# Fitting a nanobody to a site of mixed chemistry on galectin

The site on this galectin poses a chemical problem: hydrophobic side chains on its β-strands lie among charged ones. Covering a hydrophobic surface is favorable, but burying a charge is costly unless something replaces the water around it. The binder, a nanobody (VHH), has to deal with both.

Target sequence: MKITLNGKIGEHLVTFESDLGHGAAHWQDNKPLSNTSYHIELEINDFFEWGKNITLAEKHNCSINLIDNHIVFNAKVISCEEQGLLVLSLGKDIIFIEASHSCDIGSYVSFFTTPDNVMLHPIEL

Starting nanobody sequence: QVQLQESGGGLVQPGGSLRLSCSASGSDLDISLMGWYRQALGKQRELVANILPTGRANYIDSVKGRFTISRDNAKNMVYLQMNSLKPEDTAVYFCNAVIALPGPPGEHENYWGQGTQVTVSS

This is the structural model for those sequences.
């Protein structure tokens, strides 16, 4: 996905804007440049328990929102694999999360984590 | 209209190795995810491994350390290197591609190959 970095909120934590909204995450490179656009891969390193930090979404859209100290995602389920791997559509990108159980393909899910659990991997196009 | 073509299946002894290949062809391919699934006789199709354009991959526990997935984005190819093969790896292996559709964000479509037989027998 394409993002624009717009600040630092810690030693390795950045804030960013995208066409899906705004967030905060851990930057994998040593020297990110503020107000610079990057193509990135988003990795989420958390475990999602239904009813705690993941639920079915009310809105059927893809979004990223920074709310207090949490990053809130809305994404579409593309596949559910055994062992709780969810393959999600986040706009034009695919992301993976691990959840306590599967759900129906085509459902939208809302889930949240902290910026420390979200990793931005810069990619060259 | 996307076409997936698998190759590299066959008969091998336990402890042996095979390398599966799959090519994706068609117009305007925006491949978001490639992977391998398998279906043993009398069982449901299961994920084996999948891989993002960046090379980040997932594996089921039963193949971790033995199988390696890789992809060549320029050629729209995905590979499965299968080492230390066991009789329980015997299945038809299917190539899968997840492709972003033009139009509204969040729309993807799954495409499947015809399958290639892998048989591990002493």
């Amino acid at each position: 996905m394409k993002i624009t970095l717009n600040g630092k909120i810690g030693e390795h934590l950045v804030t960013f804007e995208s066409d899906l909204g705004h967030g905060a995450a851990h930057w994998q490179d040593n020297k990110p440049l503020s107000n610079t656009s990057y193509h990135i891969e988003l990795e989420i390193n958390d475990f999602f328990e239904w009813g705690k930090n993941i639920t079915l979404a009310e809105k059927h859209n893809c979004s990223i929102n920074l709310i207090d100290n949490h990053i809130v995602f809305n994404a579409k389920v593309i596949s559910c694999e055994e062992q709780g791997l969810l393959v999600l559509s986040l706009g034009k990108d695919i992301i993976f999360i691990e959840a306590s159980h599967s759900c129906d393909i085509g459902s939208y899910v809302s889930f949240f984590t902290t910026p420390d659990n979200v990793m931005l991997h810069p990619i060259e196009l | 209209q996307v076409q997936l073509q698998e190759s590299g299946g066959g008969l091998v002894q336990p402890g042996g190795s095979l390398r599966l290949s799959c090519s994706a062809s068609g117009s305007d391919l925006d491949i978001s995810l490639m992977g391998w699934y398998r279906q043993a006789l009398g069982k449901q199709r299961e994920l084996v491994a999948n891989i993002l354009p960046t090379g980040r991959a997932n594996y089921i526990d039963s193949v971790k350390g033995r199988f390696t997935i890789s992809r060549d984005n320029a050629k729209n190819m995905v590979y499965l290197q299968m080492n230390s093969l066991k009789p329980e790896d015997t299945a038809v292996y299917f190539c899968n591609a997840v492709i972003a559709l033009p139009g509204p964000p969040g729309e993807h479509e799954n495409y499947w190959g015809q399958g290639t037989q892998v048989t591990v027998s002493s």

Numbering is sequential along each chain, without an antibody numbering scheme. All structures here are computed, and the effect of each change is inferred from them rather than measured.

In the starting model, binder L33, N50, L52 and N58 gather around target F96, with target I94 alongside. Binder T54 and R56 meet target E41, while CDR3 reaches target S89, G91 and K92. Each design mutates the template, meaning the best nanobody so far, and is compared with it.

## L to H at position 33, G to S at 106, E to L at 107

This design ranks far lower than the starting template. L33 in CDR1 rests against target I94 and F96. In CDR3, the backbone of G106 hydrogen-bonds to target S89 and G91, and E107 forms a salt bridge with target K76. The mutant has no reliable placement on the target, so its contacts cannot be read. Polar histidine may suit the hydrophobic patch poorly, and leucine cannot form a salt bridge.

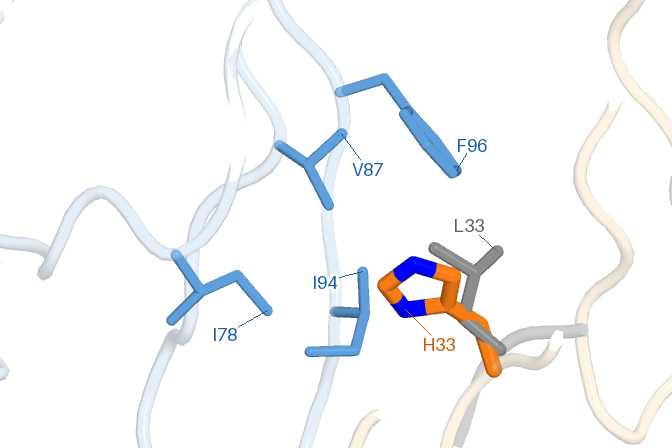
Binder L to H at position 33 near target I78, V87, I94 and F96, with the old side chain gray, the new one orange and target residues blue. Here and below, any dashes link polar atoms that lie close in one sampled model; the text follows the consensus of the predictions, so the two can differ.

## L to A at position 33, N to G at 58, P to I at 105

The predicted effect is strongly negative, and the model finds no convincing binding position. Alanine and glycine remove side-chain atoms that cover target I94 and F96 (from L33) and target L85 and F96 (from N58 in CDR2). Isoleucine replaces a rigid CDR3 proline that lies against target G91. Lost hydrophobic coverage is a plausible cause, though the mutations cannot be separated.

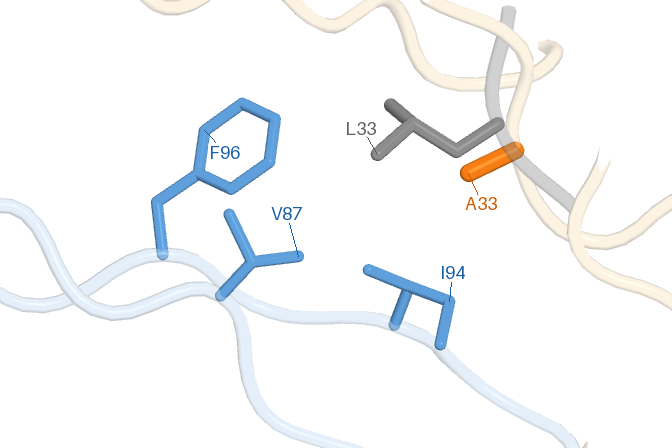
Binder L to A at position 33, with target V87, I94 and F96.

## L to N at position 52, R to K at 56, G to Q at 106

These mutations are predicted to be very damaging, leaving the docking uncertain. In the template's CDR2, L52 contacts target E41, I94 and F96, and R56 pairs with target E41. Asparagine offers less nonpolar surface, and lysine keeps the charge without arginine's broad hydrogen-bonding group. Glutamine may also restrict the backbone where G106 bonds to the target.

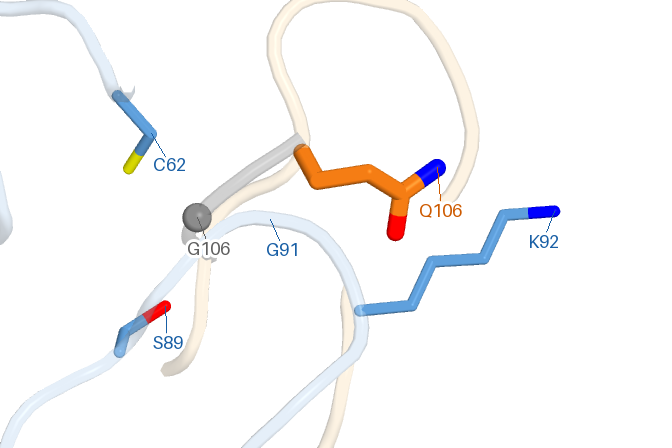
Binder G to Q at position 106, with target C62, S89, G91 and K92.

## S to K at position 32, L to K at 52

The design ranks higher and becomes the template, carrying both lysines forward. Like the leucine before it, K52 lies against target E41 and F96, but it adds a salt bridge to E41 and a hydrogen bond to the backbone of target I94. Lysine suits such a boundary because its hydrocarbon stem can cover a ring while its charged tip reaches an acid.

In CDR1, S32 rests on target I94, whereas K32 only grazes target K92, D93 and I94. Binder R56 also gains a hydrogen bond to target H121. The contacts suggest that K52 contributes more than K32, but neither is tested alone.

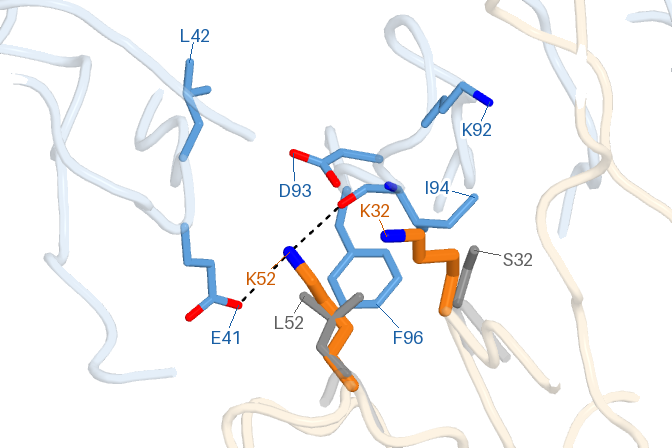
Binder L to K at position 52 and S to K at 32, with target E41, L42, K92, D93, I94 and F96.

## N to I at position 58, A to L at 100, G to P at 106

This nanobody is predicted to bind better, and all three mutations enter the template. I58 keeps asparagine's contacts with target L85 and F96, now with a nonpolar side chain that matches them. In CDR3, L100 reaches target K92, where alanine makes no lasting contact. P106 gives up glycine's backbone hydrogen bond with target G91 and only brushes K92, although it may stiffen the loop.

Elsewhere, binder Y37 switches its hydrogen bond from target E81 to S79, I60 settles against target E81, and T54 gains contact with target I123. Better hydrophobic matching is a reasonable explanation, with the credit shared.

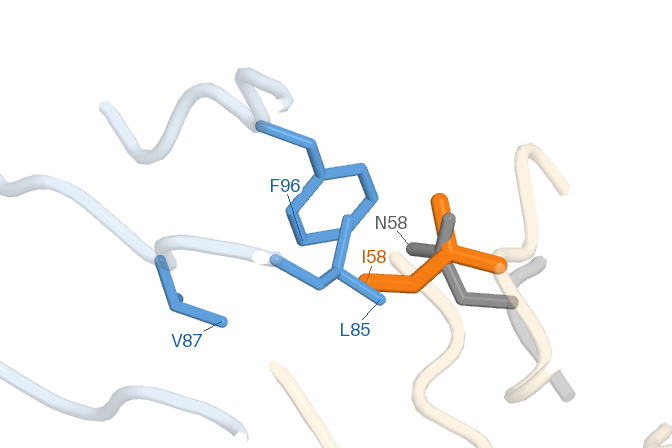
Binder N to I at position 58, with target L85, V87 and F96.

## P to W at position 106, E to I at 107, H to N at 108

These CDR3 mutations are predicted to be tolerated, with no clear gain, so the template stays. W106 leans on target K92 more than proline does. E107 has no persistent target contact in this template, and neither does isoleucine. N108 keeps histidine's hydrogen bond to target S89 and its contact with target I94, but loses its hold on K92. This stretch appears adaptable, though gains and losses may cancel.

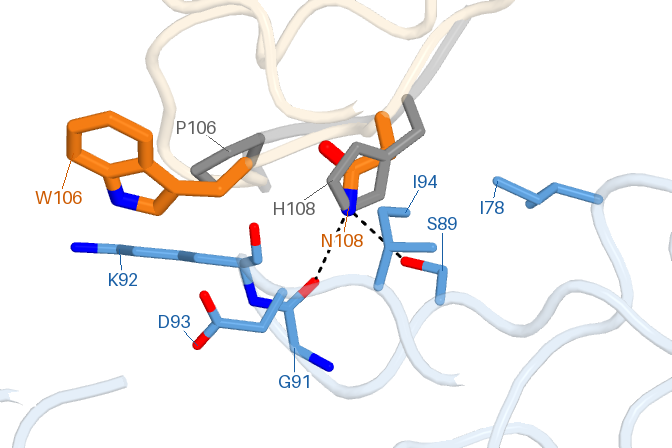
Binder H to N at position 108 and P to W at 106, with target I78, S89, G91, K92, D93 and I94.

## R to K at position 56, L to M at 100, H to Y at 108

The design ranks far lower. In the template, R56 lies along target E41 and E43 and now makes its salt bridge with E43. K56 preserves that bridge but trades contact with E41 for target F96. M100 touches target K92 as leucine does. Y108 loses the hydrogen bonds to target S89 and the K92 backbone, bonding to the G91 backbone instead. These modest changes do not fully explain so large a drop.

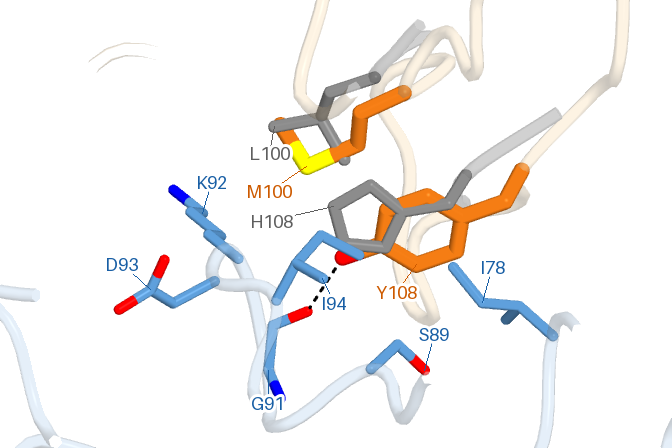
Binder H to Y at position 108 and L to M at 100, with target I78, S89, G91, K92, D93 and I94.

## K to Y at position 32, R to Y at 56

Predicted binding is much worse. Y32 loses lysine's light touch on target K92 and I94. Y56 lies against target E41, E43 and F96, but a neutral ring cannot replace the salt bridge. The nanobody shifts, taking T54 off target E41 and I123, breaking the hydrogen bond from H108 to target S89, and bringing binder D61 near the like-charged target E98. R56 may therefore help hold the overall orientation.

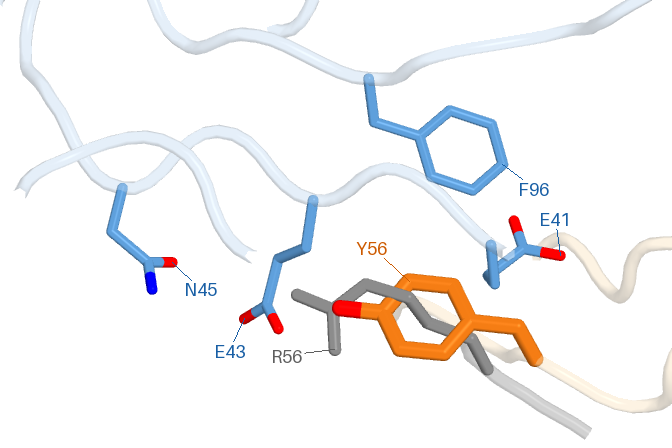
Binder R to Y at position 56, with target E41, E43, N45 and F96.

## K to Y at position 52, T to P at 54, I to Y at 58

The predicted effect of these CDR2 mutations is strongly negative. Y52 still touches target E41 and F96, but lacks lysine's salt bridge and its bond to the target I94 backbone. P54 stays against target E41 and I123 without threonine's hydrogen bond to E41. Y58 loses steady contact with target L85 and F96. The rings apparently compensate for neither the lost polar bonds nor isoleucine's fit.

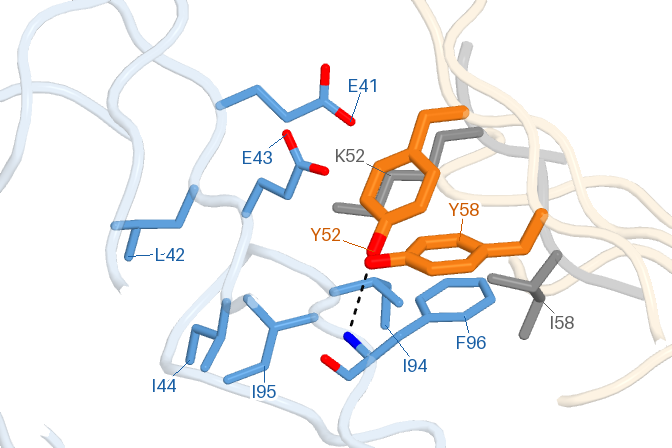
Binder K to Y at position 52 and I to Y at 58, with target E41, L42, E43, I44, I94, I95 and F96.

## P to E at position 102, H to F at 108

This design ranks about level with the template, which is retained. In CDR3, P102 has no regular target contact, whereas E102 forms a salt bridge with target K92. F108 covers target S89, K92 and I94 as histidine does, without its hydrogen bonds. Either those bonds matter little or the new bridge offsets their loss.

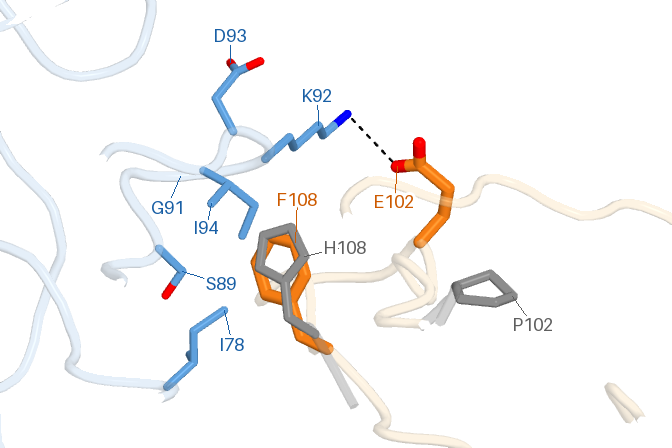
Binder H to F at position 108 and P to E at 102, with target I78, S89, G91, K92, D93 and I94.

## N to T at position 50, R to G at 56, L to G at 100

The combination is predicted to be damaging. In CDR2, T50 maintains asparagine's contact with target F96, but G56 loses the salt bridge to target E43 and only skims E41 and F96. G100 no longer reaches target K92. Binder K32 gains a hydrogen bond to the K92 backbone, which seems too little to make up for the missing side chains.

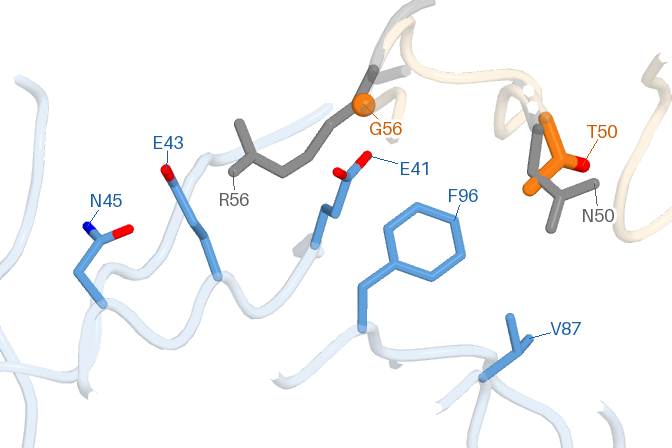
Binder R to G at position 56 and N to T at 50, with target E41, E43, N45, V87 and F96.

## K to N at position 52, R to Y at 56

This pair ranks far below the template. N52 hydrogen-bonds to target E41 but no longer covers target I94 and F96, and Y56 scarcely reaches E41. Binder I58 also leaves target L85. With neither position charged, the salt bridges to target E41 and E43 disappear, suggesting that neutral polar groups are poor substitutes here.

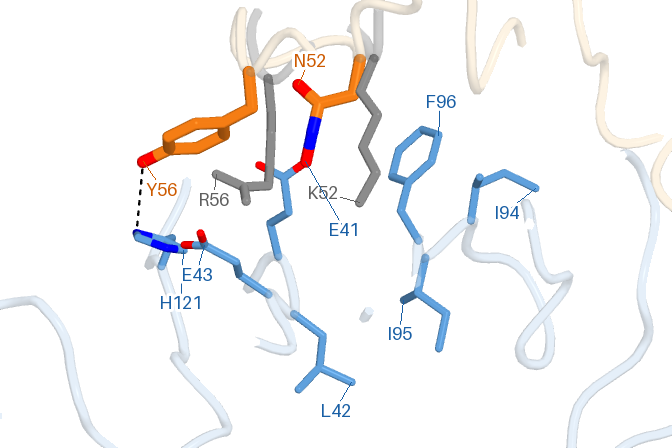
Binder R to Y at position 56 and K to N at 52, with target E41, L42, E43, I94, I95, F96 and H121.

## L to P at position 33, R to Y at 56, L to F at 100

The nanobody is predicted to bind far worse. P33 keeps target I94 but loses F96, and Y56 touches target E43 and F96 without a salt bridge. F100 extends beyond target K92 to I78, S89 and I94, while binder H108 loses its packing against K92 and I94. The larger ring may simply displace its neighbor, so its broader reach need not be a gain.

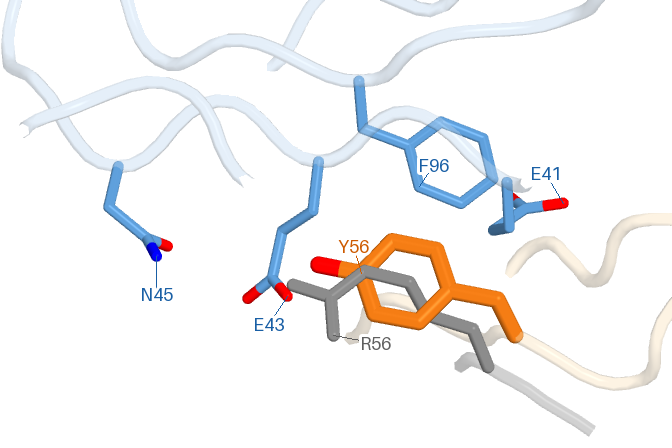
Binder R to Y at position 56, with target E41, E43, N45 and F96.

## L to M at position 33, R to H at 56

The design ranks lower. M33 keeps target F96 but exchanges I94 for V87. H56 hydrogen-bonds to target E41 and touches F96, yet loses the bridge to target E43. Histidine is shorter than arginine and mostly uncharged at neutral pH, which probably makes it a poorer partner for these acids.

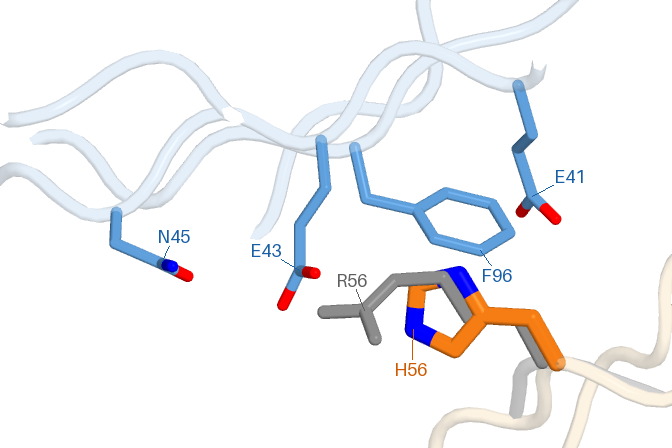
Binder R to H at position 56, with target E41, E43, N45 and F96.

## R to E at position 56, H to Y at 108

Here the predicted effect is severely negative, and no dependable complex emerges. Glutamate puts a negative charge where arginine lies against target E41 and E43, making repulsion a likely cause. Tyrosine may contribute by disturbing histidine's bonds to target S89 and K92, as it does in the earlier Y108 design.

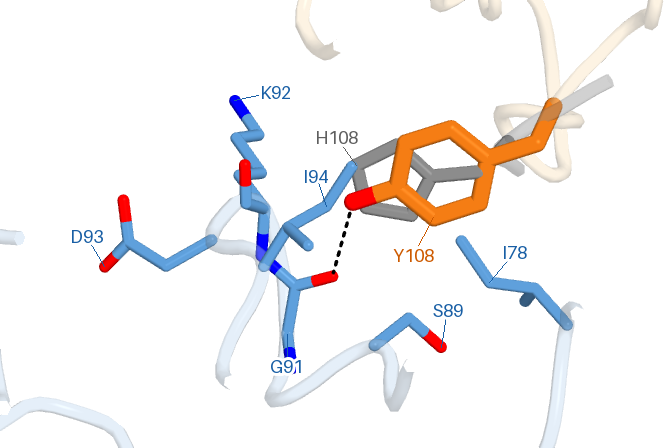
Binder H to Y at position 108, with target I78, S89, G91, K92, D93 and I94.

## L to T at position 33, K to H at 52, T to H at 54

These mutations are predicted to be highly damaging. T33 still touches target I94 and F96, with less nonpolar surface than leucine. H52 retains lysine's neighbors but loses the salt bridge to target E41 and the bond to the target I94 backbone. H54 keeps target I123 and lets go of E41. That acid is still covered but has lost polar partners, a likely penalty.

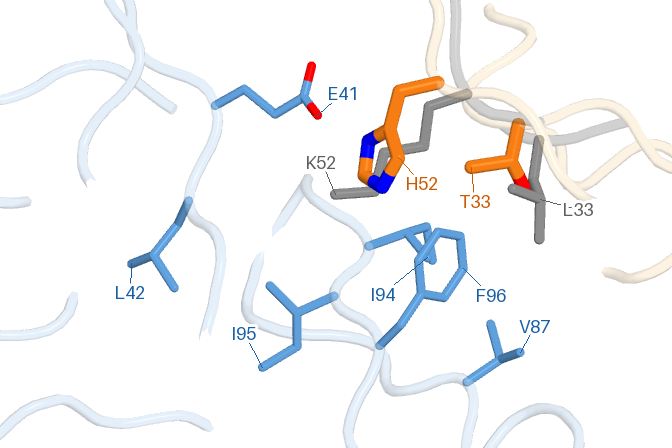
Binder K to H at position 52 and L to T at 33, with target E41, L42, V87, I94, I95 and F96.

## The final template and what the target favors

The best design carries K32, K52, I58, L100 and P106. It ranks far higher than the starting nanobody, and its predicted interface is moderately confident.

Final sequence: QVQLQESGGGLVQPGGSLRLSCSASGSDLDIKLMGWYRQALGKQRELVANIKPTGRAIYIDSVKGRFTISRDNAKNMVYLQMNSLKPEDTAVYFCNAVILLPGPPPEHENYWGQGTQVTVSS

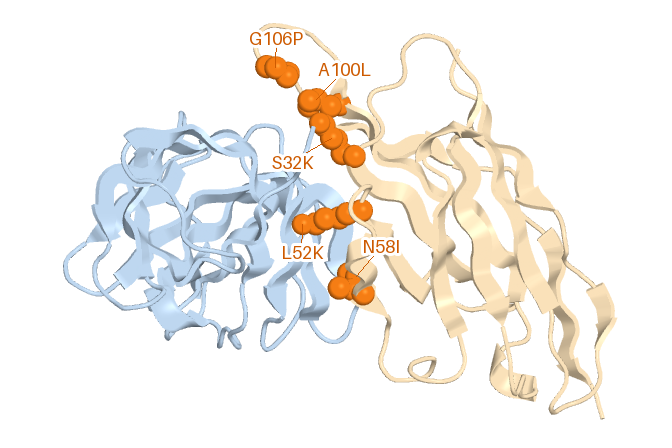
The whole final complex, with the target pale blue, the binder pale orange and side chains that differ from the start as orange spheres.

The predictions favor long, positive side chains facing target E41 and E43: lysine at binder position 52 and arginine at 56, supported by the hydroxyl of T54. Every design replacing K52 or R56 ranks lower, even with lysine at 56, although each also carries other mutations.

Over target L85, I94 and F96, they favor branched aliphatic side chains, with leucine at binder position 33 and isoleucine at 58. In CDR3, L100 and H108 cover target K92 and its surroundings. Positions 102, 106 and 107 appear more permissive, and 108 accepts asparagine or phenylalanine in the combinations tried.

The predictions argue against neutral or acidic residues facing the glutamates, small or polar replacements for L33, and tyrosine at 58 or 108. The favored binder covers the hydrophobic patch while supplying partners for the acids at its edge.